# Building a nanobody against a Rhodococcus anti-sigma factor, mutation by mutation

The surface the binder covers is a helical patch that is greasy in the middle and charged around the edges. It belongs to an anti-sigma factor from Rhodococcus, one of a family of proteins that hold sigma factors in check. The binder is a nanobody, and the two sequences are:

Target: MPSAPEPEPGGAGIPTTLSVPALHAQLPVVRMLTEMVAMHSGCTLDQVSDLKLAVDQICTLLIDAAAPASEITCRFHGGREVFDIEVTATTVRPWRPAPDSLDWRIVELLADTVSASETPSPNGETAESTVKLSIGMPA

Starting binder: QVQLQESGGGLVQPGGSLRLSCAASGTNVRLNLMGWYRQAPGKERELVASIFSRGITLYAESVEGRFTISRDNVKNTLYLQMNSLKPEDTAMYYCRDFNTGSWGQGTQVTVSS

Predicted starting complex, target first:
Amino acid sequence: MPSAPEPEPGGAGIPTTLSVPALHAQLPVVRMLTEMVAMHSGCTLDQVSDLKLAVDQICTLLIDAAAPASEITCRFHGGREVFDIEVTATTVRPWRPAPDSLDWRIVELLADTVSASETPSPNGETAESTVKLSIGMPA
Amino acid sequence: QVQLQESGGGLVQPGGSLRLSCAASGTNVRLNLMGWYRQAPGKERELVASIFSRGITLYAESVEGRFTISRDNVKNTLYLQMNSLKPEDTAMYYCRDFNTGSWGQGTQVTVSS
């Protein structure tokens, strides 16, 4: 196991997870935790600002499609080279960002990579929709 | 308390122009990601233009080349210049501050002969 001098990234390979009701009123909590984890992981102030907006936009898009009384889950993982965020929600229909939508293009400008995927529920009435994003960590 | 107040909507003929304003208080249009949405009757609300704190702008394909988003940092006001208006642009237009999640009340734009 390597020792210092390399500081442990936030959580040392253990992601930080937040689950809240899928409601717009919960977005301030999501923004606060995003800021805290990103700063702890060594993101620059500009990166923290961009991550907060990206996560907020992603959550907004997913909450708009969320099943009633469902939750939205954010997973944060800071590695040596990449800071990753994964946002998952149960949606009332297959949810996919339109590739040319302005809402999605905003997210694409705020992060180094972003992708979306969905897994329909067994009964087909809902889907598990996930958005993953990452940024490169400063050297 | 964040407040966003839109104005400048109205009735205009096809090919005409309007300039929408969004006066902001309790927030800072220079520092925040700002945008204009619109919602036509029976349709979902759609983002039509945005401006980042660094000045980069994005436009929906349907309005690119015709609409210009801008801001006046002294007046703390966001603008949407709409030229070459089409009937399809008829909608309620809303200002949004992405950093706070705040919305304005909306201003109606109607394009008809």

On the target, Leu53, Leu102, Ile106, Leu109 and Leu110 form the greasy part, with Asp50 and Arg105 among the charged residues nearby. The starting binder meets them mostly through CDR2: Phe52 and Leu58 cover the leucines and Ile106, Arg54 pairs with Asp50, and the backbone of Tyr59 hydrogen-bonds to Arg105. Leu33 in CDR1 and Asn99 in CDR3 touch Leu53, Phe98 in CDR3 touches Ile106, and Leu47 in the framework touches Leu102.

All structures and outcomes here are computed, not measured, and whether any of these designs really binds is unknown. Each candidate is made from the best design so far and replaces it only if predicted to be better.

## Ser50Asp

This CDR2 mutation is predicted to be deleterious. Ser50 is small and makes only slight contact with the target's Ile106. With Asp50 in the binder, the model no longer settles on a placement it trusts, so no new contact can be read. A likely reason is that a negative charge is poorly suited to a spot beside a greasy isoleucine.

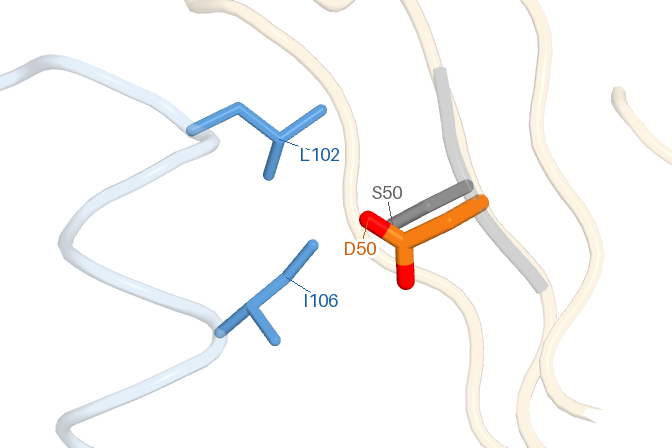
Ser50Asp on the binder, old side chain gray and new one orange, with the target's Leu102 and Ile106 in blue. Here and below, any dashes link polar atoms that lie close in one sampled model; only those that persist from model to model count as bonds in the text.

## Asn99Tyr

Predicted binding is greatly reduced by this CDR3 mutation. Asn99 rests against the target's Leu53, and with tyrosine there the model loses a reliable placement. Tyrosine is much larger than asparagine, so crowding is a plausible cause, though the contacts cannot confirm it.

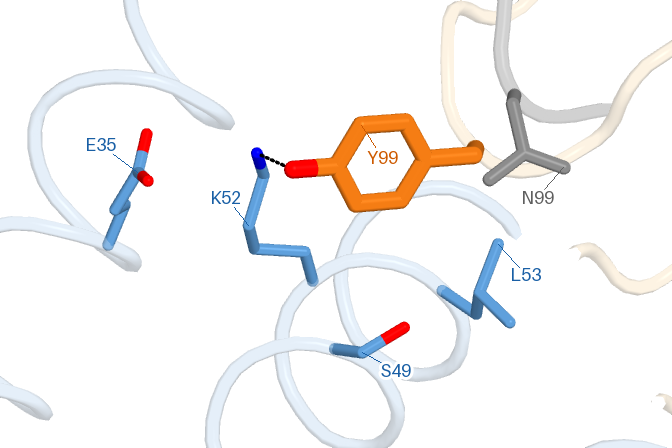
Asn99Tyr, shown with target residues Glu35, Ser49, Lys52 and Leu53.

## Arg54Trp

This candidate is predicted to be neutral. In CDR2, Arg54 forms a salt bridge with the target's Asp50, whereas Trp54 makes only light contact with Asp50 and Leu110. Elsewhere, the binder's Arg96 picks up a salt bridge with the target's Asp56, which may offset the lost charge pair. With no predicted gain, Arg54 stays.

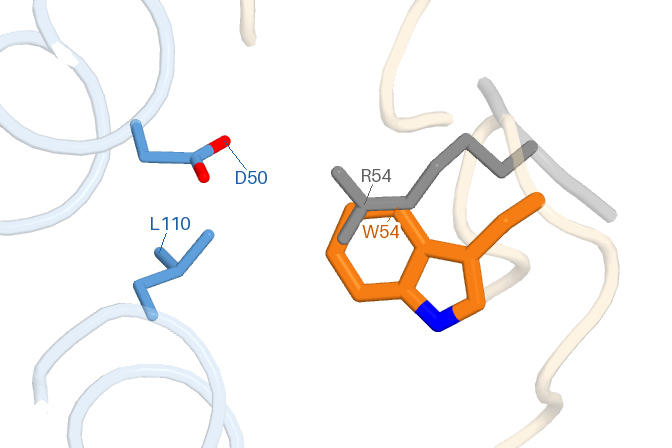
Arg54Trp, shown with the target's Asp50 and Leu110.

## Ser50Tyr and Leu58Val

Together, these two CDR2 mutations are expected to give a far weaker binder. Ser50 contributes little, but Leu58 covers Leu102, Arg105, Ile106 and Leu109 on the target. No dependable placement emerges for the pair. Valine offers less greasy surface than leucine and tyrosine adds bulk at position 50; either could be to blame, and this candidate cannot separate them.

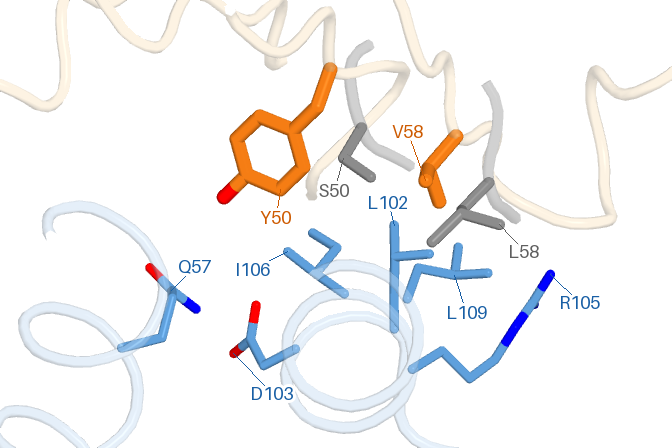
Ser50Tyr and Leu58Val, shown with target residues Gln57, Leu102, Asp103, Arg105, Ile106 and Leu109.

## Asn28Ile and Arg54Ser

This pair is predicted to be strongly deleterious. Asn28, in CDR1, has no steady contact with the target, while Arg54 holds the salt bridge to Asp50. The model finds no trustworthy placement for the double mutant. Serine cannot replace arginine's charge, but Arg54Trp also gives up that salt bridge at no predicted cost, so the missing charge alone is a weak explanation. The share of each mutation stays unknown.

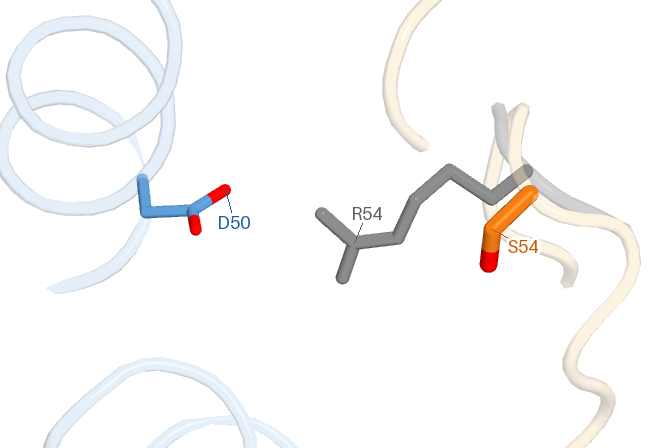
Arg54Ser, shown with the target's Asp50.

## Phe52Trp

Predicted binding is much reduced. Phe52 sits in CDR2 against the target's Ile106, Leu109 and Leu110. Tryptophan is also aromatic and greasy, yet the model cannot place this candidate with confidence. Since the main difference is size, the larger ring system probably does not fit here.

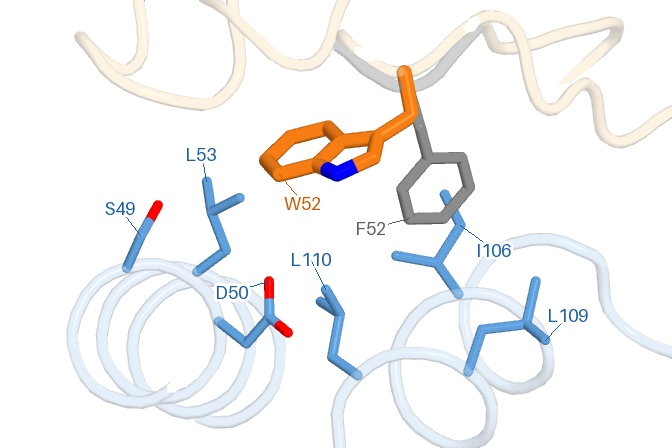
Phe52Trp, the variant laid onto the earlier design's pose, with the target's Ser49, Asp50, Leu53, Ile106, Leu109 and Leu110.

## Tyr59Arg

Predicted binding is essentially unchanged. Tyr59, in CDR2, reaches the target's Arg105 through its backbone, and Arg59 keeps the same hydrogen bond. That makes sense: a side-chain swap can leave a backbone contact intact. Tyrosine is retained.

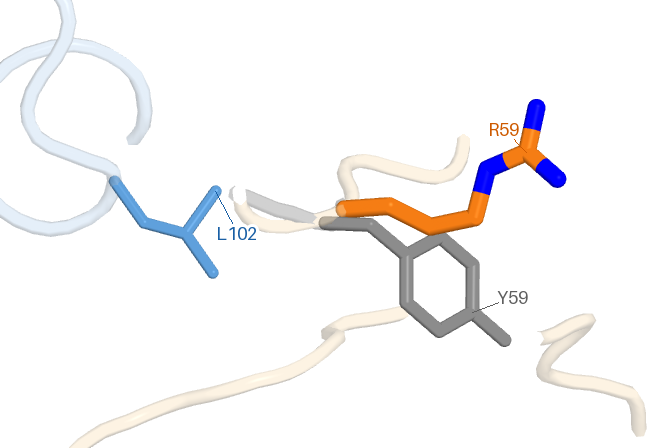
Tyr59Arg, shown with the target's Leu102.

## Leu33Glu and Arg96Gln

The double mutant is expected to be a weaker binder. Leu33, in CDR1, touches the target's Leu53, while Arg96, in CDR3, has no steady contact in the best design so far. Neither new residue can be assigned a contact, because the placement is unreliable. Both mutations make the binder more negative near a target surface that includes Asp56, which may be unfavorable, but their effects cannot be separated.

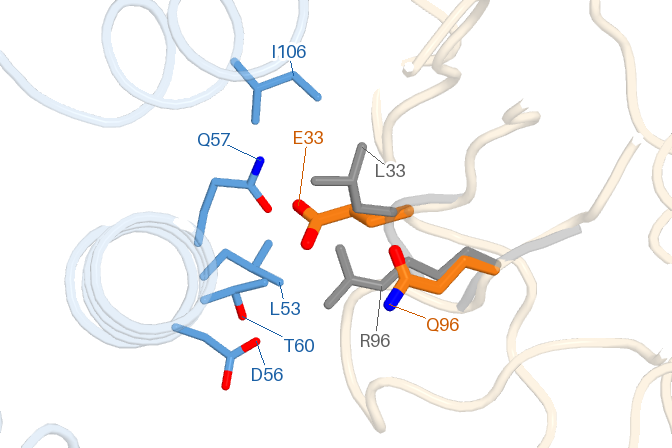
Leu33Glu and Arg96Gln, laid onto the earlier design's pose, with the target's Leu53, Asp56, Gln57, Thr60 and Ile106.

## Gly101Asn

This CDR3 mutation is predicted to be beneficial, and the candidate becomes the best design so far. Neither Gly101 nor Asn101 shows a steady contact with the target, so the contacts do not explain the gain. Asparagine is less flexible than glycine and might steady the loop, but that is only a guess.

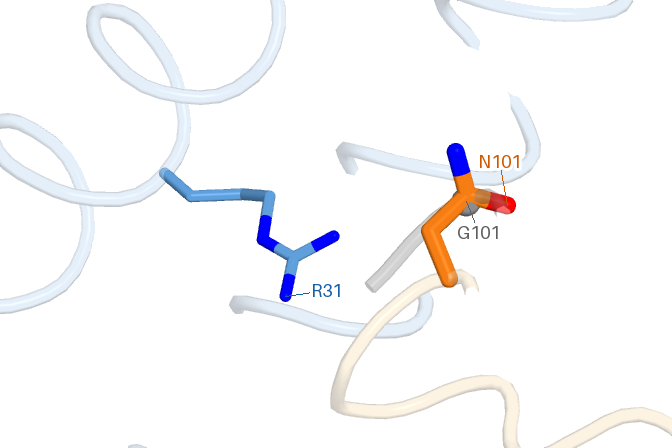
Gly101Asn, shown with the target's Arg31.

## Phe52Gly and Leu58Gly

With Asn101 now in the background, this CDR2 pair is predicted to be severely deleterious. Phe52 and Leu58 together cover Leu102, Arg105, Ile106, Leu109 and Leu110 on the target. Glycine has no side chain to cover anything, and the model finds no placement it trusts. Losing so much greasy surface is the likely reason, though the two losses are not separated.

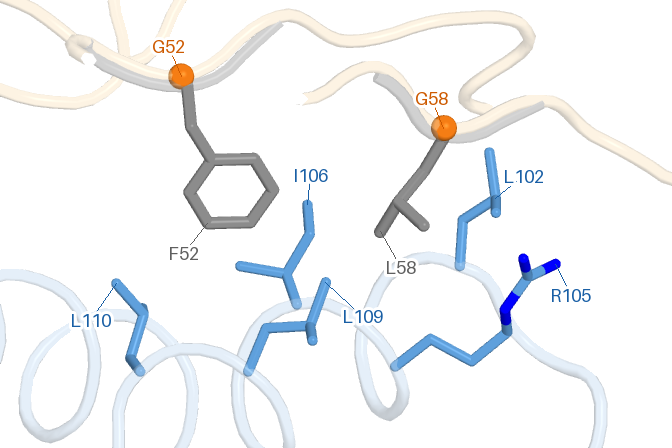
Phe52Gly and Leu58Gly, laid onto the earlier design's pose, with the target's Leu102, Arg105, Ile106, Leu109 and Leu110.

## Leu33Arg and Leu58Phe

This candidate is expected to be a stronger binder and becomes the best design so far. The binder shifts on the target. Arg33 swaps the contact with Leu53 for a hydrogen bond to Gln57, and Phe58 covers Leu102, Ile106, Leu109 and Leu110. Phe52 leaves that same greasy group for Leu53, while Leu47 gains Asp103 and Glu61 gains Arg105. Phenylalanine's larger greasy surface plausibly helps, but the two mutations arrive together and share the credit.

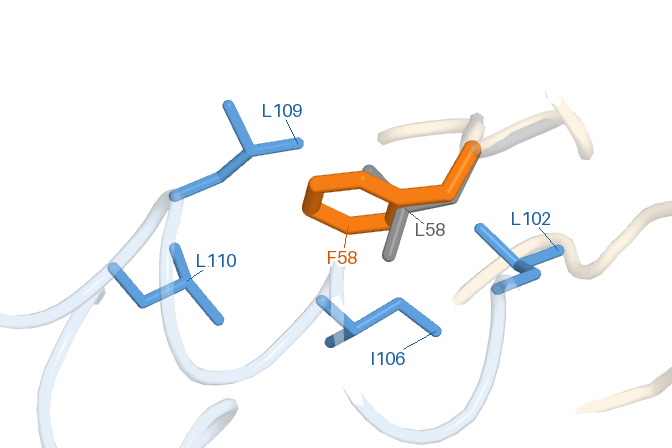
Leu58Phe, the old binder laid onto the new pose, with the target's Leu102, Ile106, Leu109 and Leu110.

## Arg33Ile and Arg96Leu

Predicted binding drops sharply. In the shifted pose, Arg33 hydrogen-bonds to the target's Gln57, and Arg96 now hydrogen-bonds to His24 and forms a salt bridge with Asp64. Isoleucine and leucine can do neither job, and no reliable placement remains. Losing two positive, polar side chains probably explains it, without showing which matters more.

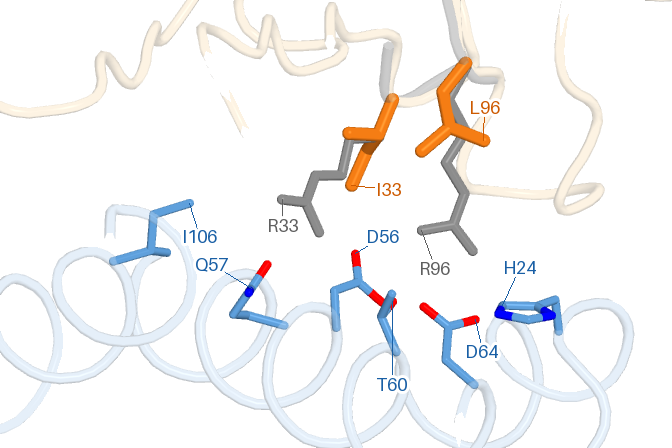
Arg33Ile and Arg96Leu, laid onto the earlier design's pose, with the target's His24, Asp56, Gln57, Thr60, Asp64 and Ile106.

## Arg33Val

On its own, this CDR1 mutation is predicted to be strongly deleterious. Valine cannot make a side-chain hydrogen bond to Gln57 as Arg33 does, and the model loses confidence in the placement. Here the effect does belong to position 33: in this pose, a greasy stand-in for arginine appears not to be enough.

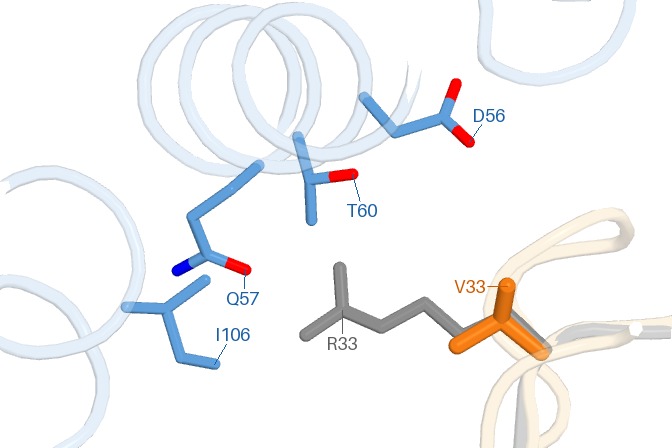
Arg33Val, laid onto the earlier design's pose, with the target's Asp56, Gln57, Thr60 and Ile106.

## Phe98Leu

This CDR3 candidate is expected to be a far weaker binder. Since the shift, Phe98 lies against the target's Thr60; Leu98 makes only faint contact with Thr60 and His24. Leucine is greasy too, so the lost aromatic ring, with its broader surface, is the likelier cause.

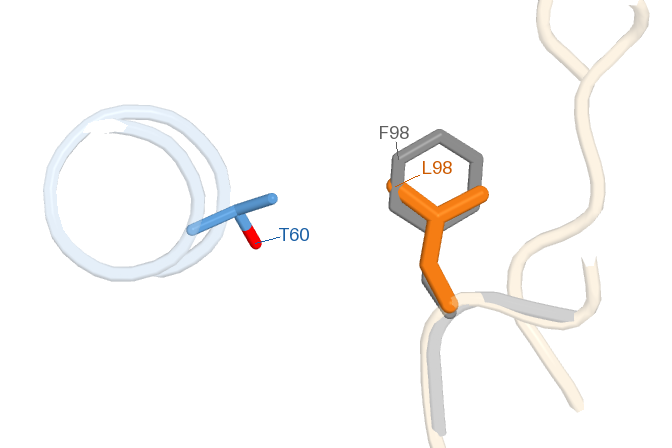
Phe98Leu, shown with the target's Thr60.

## Phe58Leu and Asn101Gly

Reverting both positions is predicted to be highly deleterious. Phe58 covers Leu102, Ile106, Leu109 and Leu110, but Leu58 keeps only Leu109. Asn101, which touches His24 in the shifted pose, gives way to a glycine that hardly reaches it. Glu61 and Glu64 also lose Arg105, while Tyr37 gains a hydrogen bond to Asp103. The smaller side chains probably cover the target less well, but the blame stays shared.

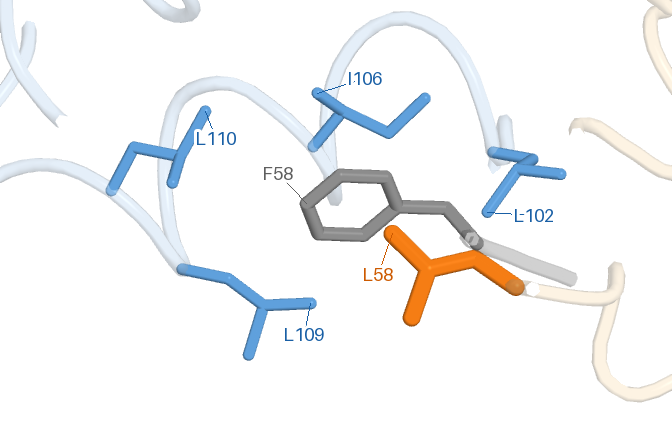
Phe58Leu, shown with the target's Leu102, Ile106, Leu109 and Leu110.

## The overall best

The overall best is the candidate carrying Gly101Asn, Leu33Arg and Leu58Phe. It is predicted to be a far stronger binder than the start, with moderate confidence in its interface.

Final binder: QVQLQESGGGLVQPGGSLRLSCAASGTNVRLNRMGWYRQAPGKERELVASIFSRGITFYAESVEGRFTISRDNVKNTLYLQMNSLKPEDTAMYYCRDFNTNSWGQGTQVTVSS

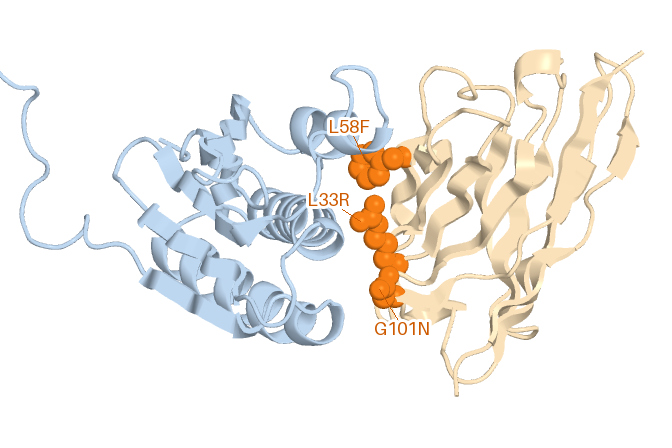
The whole final complex, target pale blue and binder pale orange, with the side chains that differ from the start as orange spheres.

## What this target wants from a binder

The predictions favor a large, greasy side chain at position 58, facing Leu102, Ile106, Leu109 and Leu110. Phenylalanine appears in the best design, and every candidate that shrinks this residue fares far worse, though always alongside a second mutation. Position 52 favors phenylalanine: tryptophan alone is heavily penalized, as is glycine in a pair. Position 98 also favors phenylalanine over leucine.

Around the greasy center, the predictions favor polar and charged partners. Arg33 suits Gln57, and valine there is costly by itself. Arg96 faces His24 and Asp64, but its value is only suggested, because it is never changed alone. Glu64 pairs with Arg105. Asn101 is favored over glycine for reasons that remain unclear.

Positions 54 and 59 look more tolerant, since Arg54Trp and Tyr59Arg are both neutral in the starting pose. What the predictions advise against is a negative charge at position 50, tyrosine at position 99, and trimming the greasy residues of CDR2.